Engineer: The target is a NADAR domain-containing protein from Novispirillaceae: MSAGAEAGAAPAVIDDFAGDYFWLSNFFPSPVEMDGALYITMENAFQAAKTLDPAARTAFETCGPDEAKMRGMAVTLRPDWEDVKVPVMEALLREKFAIPALARRLKATGTAEIVNRNVFGDTFWGITKGQGRNELGKALMRVRAGV

The starting design is a 94-residue minibinder: MSERAYRILLSLMQELEEFLKRQDLSPEVRKAVKKIFEKFIEFLADDPDPLSVFGSEEFIESVYEDVEELSGLLSEDDLRELLEIFESGRRRAA

Predicted starting complex, target first:
């Protein structure tokens, strides 16, 4: 049995991407390069990745991330989307977290469980009402292992 | 981050990306402007008040130095346009 001194580490679970951990959110302002184009947030890049058509992707380069999410609902999905969406998310996160300050913040979360909690019913990328796969949180934790 | 600060930051990033869409920019210029993007994010990640970055002499001098290095690669008008993006953000943050 060990007596714990308070560590300066993150909490055991990080499940709120507002406030102090907003930099974990795909809406955080961070340049992300994909296939030779620059996007102003992860959300913009990820939604653009749903199509392979370069002309269609240009609509995601300079819009706000809420608009990118809306436009992503209307794209004609690339035929392999369900097969590639997790590796695509992870590759884009590796680009975001190559920025040194963000890499340091991610490393500082130590072994904390990262949970993409949401109220919008996203049970693939997150957890809503205690249910979901948390694939964004899992991808973030995999990226953390390499920082 | 406050809603006001977030909107100013998004607007700045949108303007910088719009500048980068110019078809007459060399790969060297594109890389340098992307580096300025990353430097801005670096300061934001370290500062709990992102609008205070515009008040940082270190950040402002660093941006001007990076833009000055482009003087052999960009016209005087293009350099002024790039600086105006940052100056506009500073005025909005003030």
């Amino acid at each position: 049995m060990s007596a714990g001194a308070e560590a300066g580490a993150a909490p055991a679970v990080i499940d709120d991407f507002a406030g102090d951990y907003f930099w974990l959110s795909n809406f955080f302002p961070s340049p992300v390069e994909m296939d030779g184009a620059l996007y102003i947030t992860m959300e913009n890049a990820f939604q653009a990745a749903k199509t392979l058509d370069p002309a269609a992707r240009t609509a995601f380069e300079t819009c706000g991330p809420d608009e990118a999410k809306m436009r992503g609902m209307a794209v004609t999905l690339r035929p392999d989307w369900e097969d590639v969406k997790v590796p695509v998310m992870e590759a884009l996160l590796r680009e975001k977290f190559a920025i040194p300050a963000l890499a340091r913040r991610l490393k500082a979360t130590g072994t904390a469980e990262i949970v993409n909690r949401n109220v919008f019913g996203d049970t693939f990328w997150g957890i809503t009402k205690g249910q979901g796969r948390n694939e964004l949180g899992k991808a973030l934790m995999r990226v953390r292992a390499g920082v | 981050m406050s809603e006001r600060a977030y909107r100013i930051l998004l607007s700045l990033m949108q303007e910088l990306e719009e500048f980068l869409k110019r078809q007459d920019l060399s790969p060297e210029v594109r890389k340098a402007v992307k580096k300025i993007f990353e430097k801005f994010i670096e300061f934001l990640a370290d500062d709990p008040d992102p609008l205070s970055v515009f008040g940082s002499e270190e950040f402002i001098e660093s941006v001007y130095e990076d833009v000055e290095e482009l003087s052999g690669l960009l016209s005087e008008d293009d350099l002024r346009e790039l600086l105006e993006i940052f100056e506009s953000g500073r005025r909005r943050a003030a």

How does it sit?

Analyst: All structures and binding outcomes here are computational estimates, not measurements. On the binder's first helix, Tyr6 lies against target Phe22 and Pro29, while Met13 covers target Pro29, Ser30, Pro31 and Ile40. On its second helix, Ile41 meets target Ile99 and Leu102, and Glu42 and Asp46 form salt bridges with target Arg104.

Engineer: What does mutating binder Ala45 to Asn do, on the second helix?

Analyst: Predicted binding is about the same. Alanine touches target Ala101 and Arg105, with a backbone hydrogen bond to the latter. Asparagine still bonds to Arg105 but reaches nothing new. The starting design remains the current lead.

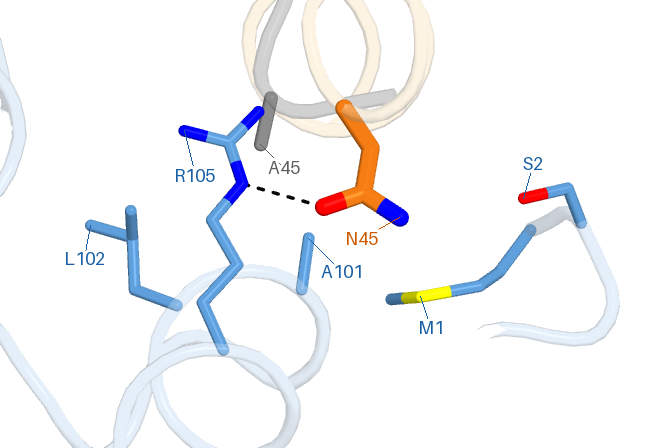
Ala45 to Asn, with the old side chain gray, the new one orange, and target residues including Ala101, Leu102 and Arg105 blue. Dashes in these pictures mark polar contacts in a single prediction; the description keeps to bonds found in a majority of the models.

Engineer: How about Glu17 to Asp, Phe37 to Leu and Glu42 to Gln together?

Analyst: That is a far poorer predicted binder, with no reliable placement. Originally, Glu17 touches target Glu61 and Thr62, Phe37 rests on target Pro31 and Leu38, and Glu42 pairs with target Arg104. Losing that charge pair may matter, but no mutation is isolated.

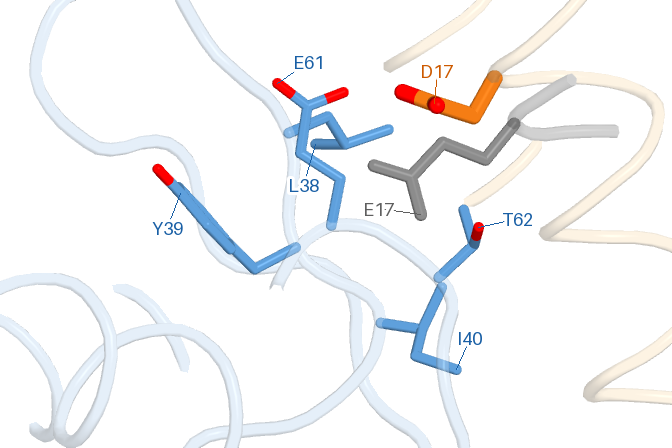
Glu17 to Asp, near target Leu38, Ile40, Glu61 and Thr62.

Engineer: And Lys34 to Gln, Phe37 to Leu and Glu42 to Lys, all on the second helix?

Analyst: They make a poorer predicted binder. Position 34 loses its salt bridge to target Glu33, Leu37 finds no lasting contact, and Lys42 puts positive charge beside target Arg104. Repulsion plausibly contributes, though the effects cannot be separated.

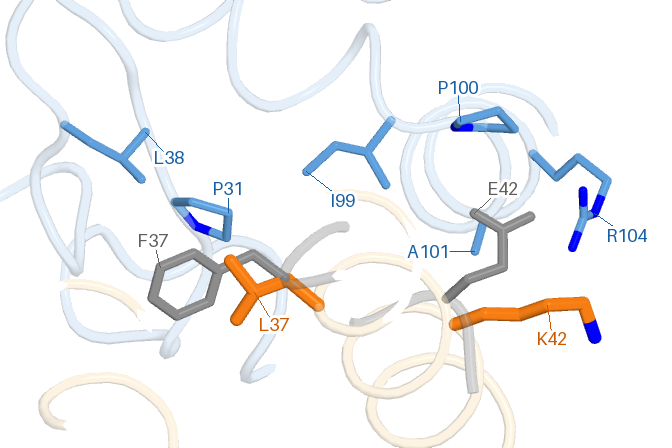
Glu42 to Lys and Phe37 to Leu, with target Pro31, Leu38, Ala101 and Arg104.

Engineer: What about Lys34 to Arg alone?

Analyst: It is a comparable predicted binder. The bridge to target Glu33 disappears and the binder shifts, bringing its Leu44 onto target Phe28 and its Ala45 onto target Trp23. Those gains may offset the loss.

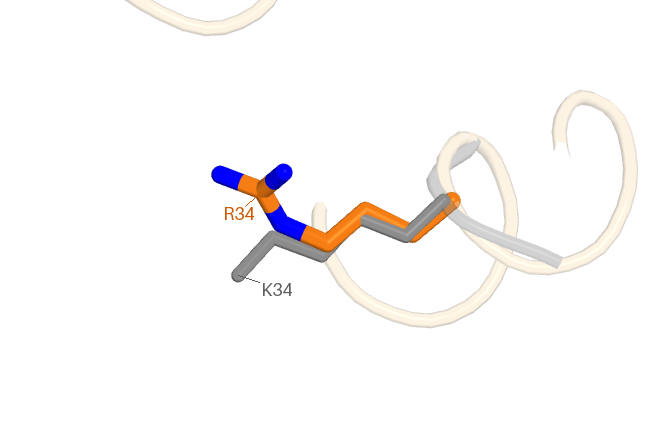
Lys34 to Arg, with the old binder overlaid on the new pose and no target residue near enough to draw.

Engineer: Suppose a trial combines Tyr6 to Trp, Glu18 to Leu and Ala45 to Lys.

Analyst: The result is a much poorer predicted binder, without a dependable pose. Tyr6 originally hydrogen-bonds to the backbone of target Phe27, while Glu18 only grazes target Thr62. Tryptophan might crowd its site, or lysine might repel target Arg105, but both are guesses.

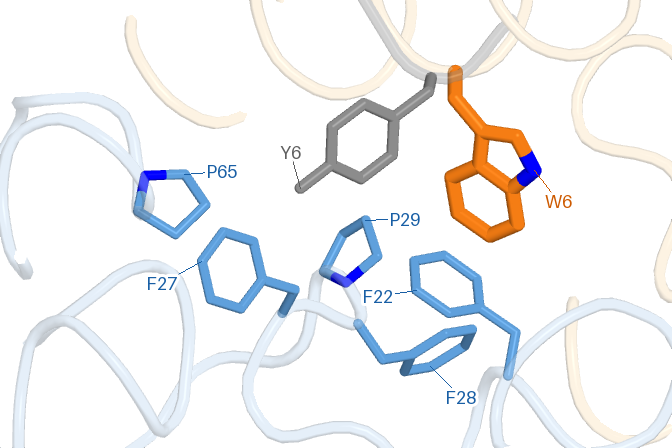
Tyr6 to Trp, overlaid on the earlier pose, with target Phe22, Phe27 and Pro29.

Engineer: What comes of Leu20 to Ile, on the first helix?

Analyst: Predicted binding hardly moves. Leucine only brushes target Leu38, and isoleucine settles against it, apparently adding too little to matter.

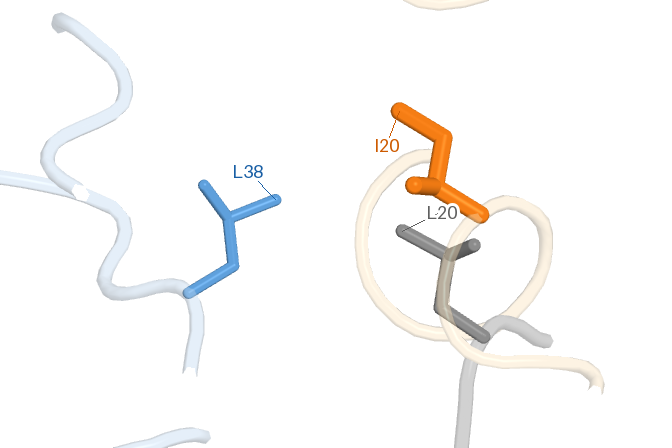
Leu20 to Ile, beside target Leu38.

Engineer: And Met1 to Gln, Leu10 to Ile and Asp46 to Asn?

Analyst: Together they give a poorer predicted binder whose position is uncertain. Beforehand, Met1 scarcely reaches target Phe28, Leu10 sits on target Pro65, and Asp46 pairs with target Arg104. Neutralizing the aspartate is one possible cause.

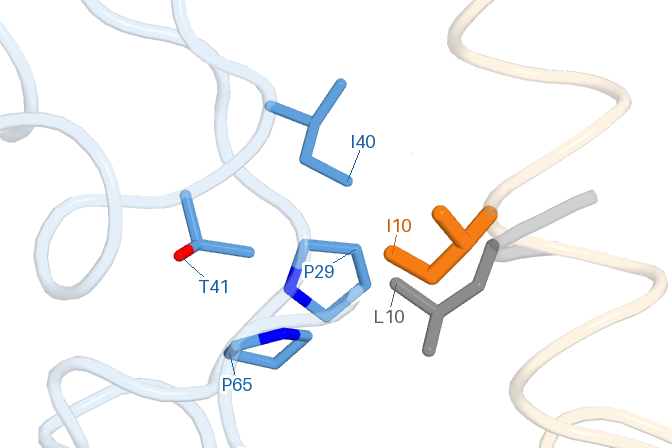
Leu10 to Ile, with target Pro29, Ile40 and Pro65.

Engineer: How does Glu17 to His fare?

Analyst: It is neither a better nor a poorer predicted binder. Histidine removes a negative charge near target Glu61 and hydrogen-bonds to that residue and the backbone of target Leu38. However, binder Phe37 loses Leu38, which may cancel the benefit.

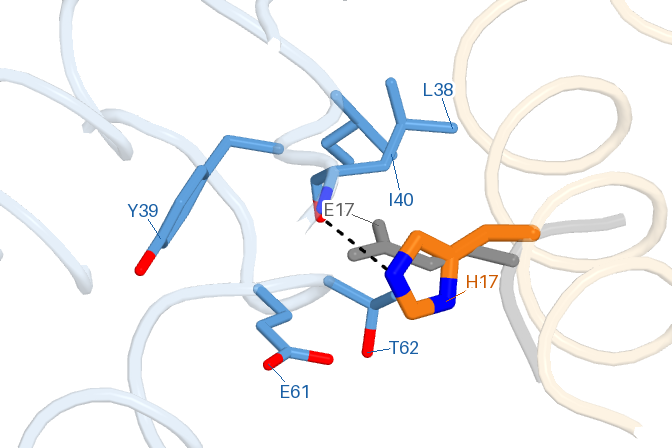
Glu17 to His, with target Leu38, Glu61 and Thr62.

Engineer: What about Tyr6 to Arg?

Analyst: That alone makes a far poorer predicted binder. No trustworthy pose remains to compare with tyrosine's. A long, charged side chain probably suits the nonpolar surface of target Phe22 and Pro29 badly.

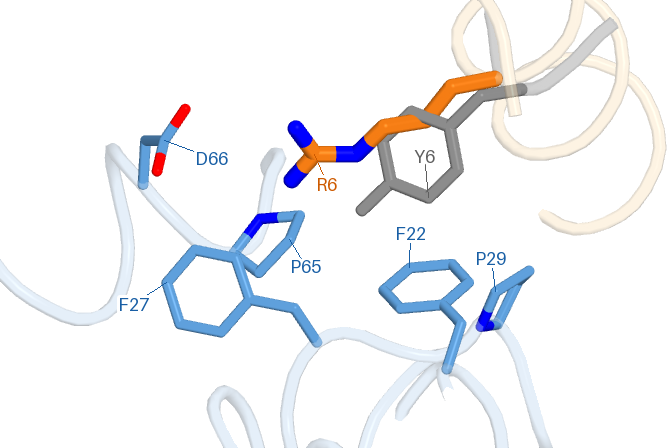
Tyr6 to Arg, near target Phe22, Phe27 and Pro29.

Engineer: And Leu10 to Pro?

Analyst: This is a poorer predicted binder, with no clear placement. Leucine lies against target Pro65. Proline lacks the backbone hydrogen a helix needs, so it may distort the first helix as well as give up that contact.

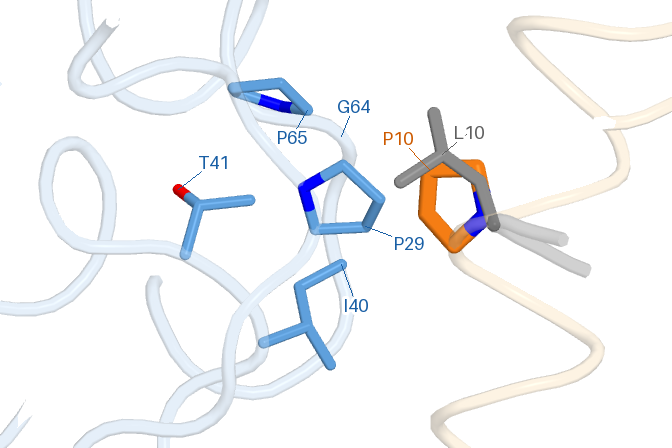
Leu10 to Pro, with target Pro29, Ile40 and Pro65.

Engineer: What happens with Met13 to Asn?

Analyst: The design becomes a poorer predicted binder. Asparagine keeps target Ile40 and bonds to the backbone of target Pro29, but loses methionine's packing along Pro29, Ser30 and Pro31. This patch seems to prefer nonpolar coverage to a hydrogen bond.

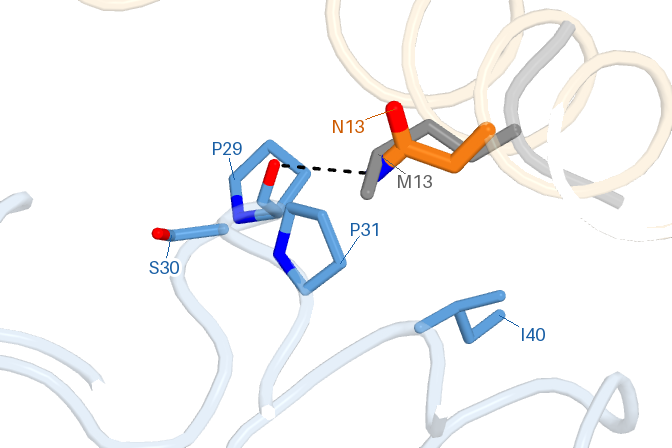
Met13 to Asn, with target Pro29, Ser30, Pro31 and Ile40.

Engineer: How about Phe37 to Tyr?

Analyst: Predicted binding stays level. The ring keeps target Pro31 but leaves Leu38, and binder Met13 loses much of its packing. A new salt bridge from binder Asp46 to target Arg105 may compensate.

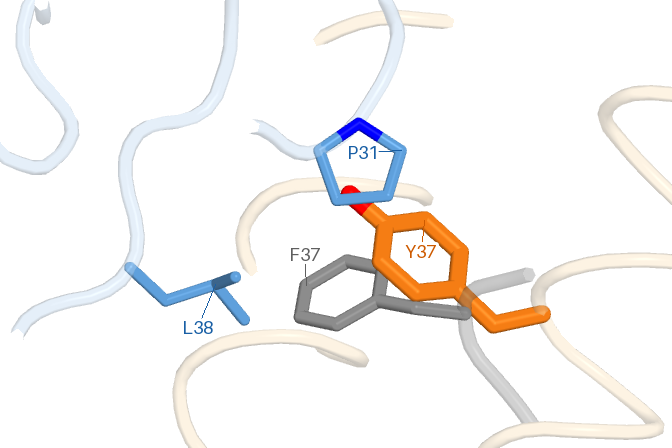
Phe37 to Tyr, beside target Pro31 and Leu38.

Engineer: What of Tyr6 to Asp, Leu10 to Phe and Ala45 to Glu?

Analyst: That trial yields a far poorer predicted binder that cannot be placed reliably. It introduces charges where Tyr6 meets target Phe22 and Ala45 meets target Ala101, and adds bulk by target Pro65. Any of these could be responsible.

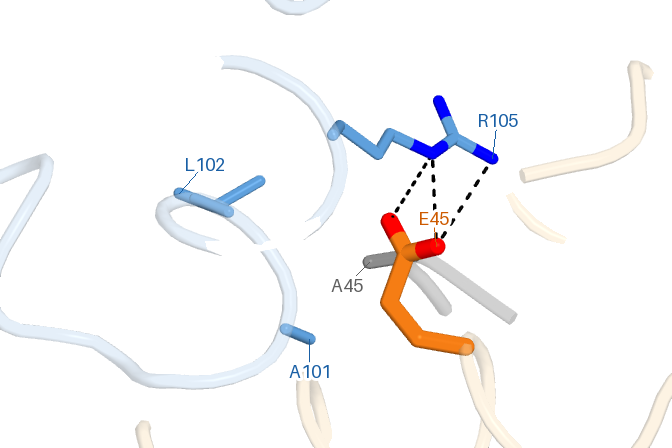
Ala45 to Glu, with target Ala101, Leu102 and Arg105.

Engineer: Still from the starting design, what does Ala45 to Met do?

Analyst: It gives a better predicted binder, which becomes the current lead. Methionine keeps alanine's contacts and extends to target Trp23, Phe28 and Leu102. Its flexible, nonpolar chain appears to fill a hydrophobic patch that asparagine does not reach.

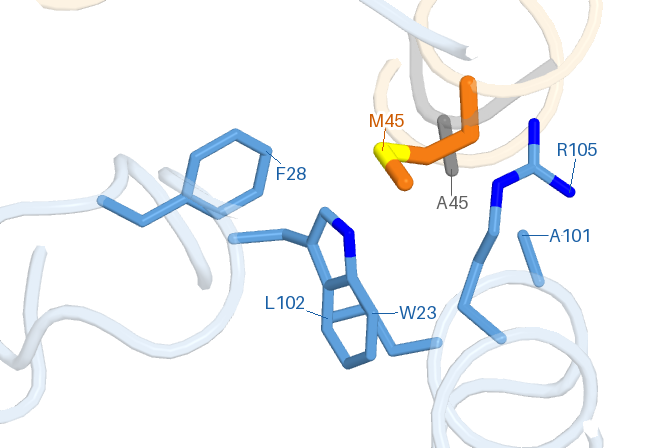
Ala45 to Met, with target Trp23, Phe28, Ala101, Leu102 and Arg105.

Engineer: With Met45 in place, how about Glu17 to Asn?

Analyst: This is a better predicted binder and takes over as the current lead. Glutamate sits near the like charge of target Glu61, whereas asparagine hydrogen-bonds to the backbones of target Leu38 and Glu61 and touches target Ile40. Binder Lys21 trades its Glu61 salt bridge for a bond to the backbone of target Thr58. Histidine also removes the charge, without benefit in the starting design, so the small amide's fit probably matters too.

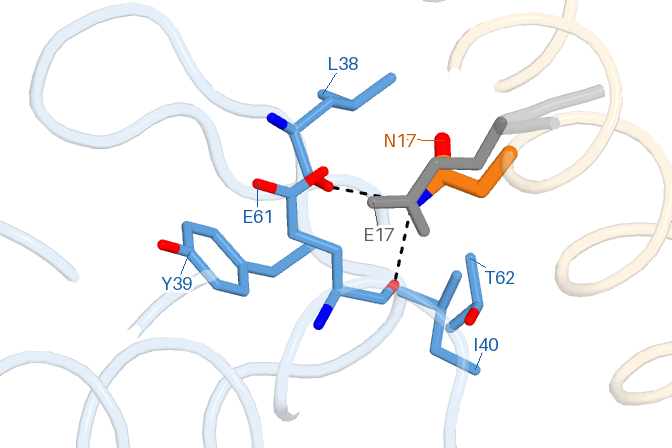
Glu17 to Asn, with target Leu38, Ile40 and Glu61.

Engineer: Keeping both, what about Tyr6 to Asn, Met13 to Leu and Glu18 to Arg?

Analyst: The combination is a better predicted binder and becomes the current lead. Asn6 keeps target Phe22 but loses Pro29 and the Phe27 bond. Leu13 preserves methionine's contacts with target Pro29, Ser30 and Ile40. Arg18 touches target Thr62 without the hydrogen bond glutamate makes in the preceding lead. Elsewhere, binder Leu10 gains target Pro29, and binder Ile41 gains target Ser30. These contacts do not clearly explain the gain, and no single mutation can take credit.

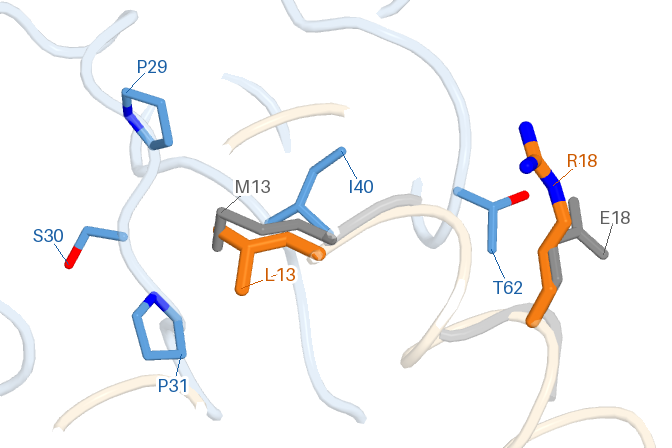
Met13 to Leu and Glu18 to Arg, with target Pro29, Ser30, Ile40 and Thr62.

Engineer: Which design is best overall?

Analyst: The one carrying Asn6, Leu13, Asn17, Arg18 and Met45 is a far better predicted binder than the start, with a confidently modelled interface: MSERANRILLSLLQELNRFLKRQDLSPEVRKAVKKIFEKFIEFLMDDPDPLSVFGSEEFIESVYEDVEELSGLLSEDDLRELLEIFESGRRRAA

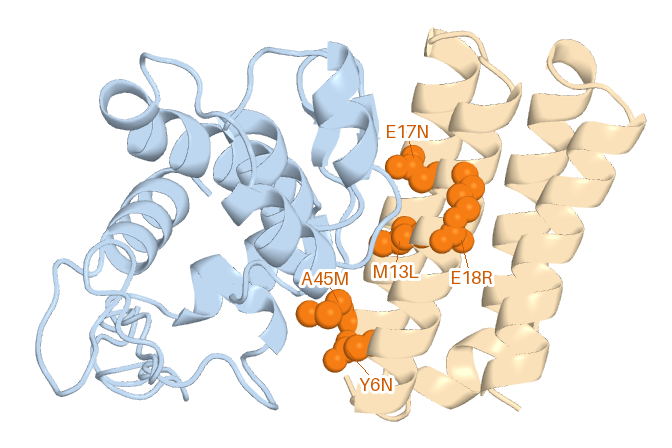
The final complex, with the target pale blue, the binder pale orange and the mutated side chains as orange spheres.

Engineer: So what does this target want from a binder?

Analyst: The predictions most clearly favor a long nonpolar side chain at binder position 45, reaching target Trp23 and Phe28, and a small neutral amide at 17, bonding to the target backbone. They also favor a nonpolar residue at 13, over target Pro29 and Ile40.

The best design retains Leu10, Phe37 and Ile41 for packing, and Glu42 and Asp46 facing target Arg104, although Ile41 is never varied and the acids change only in combinations. Binder position 6 can do without a ring, at least alongside Leu13 and Arg18.

The predictions argue against arginine at 6, proline at 10 and asparagine at 13 and, more tentatively, against charged residues at 45 or removing the acids beside target Arg104.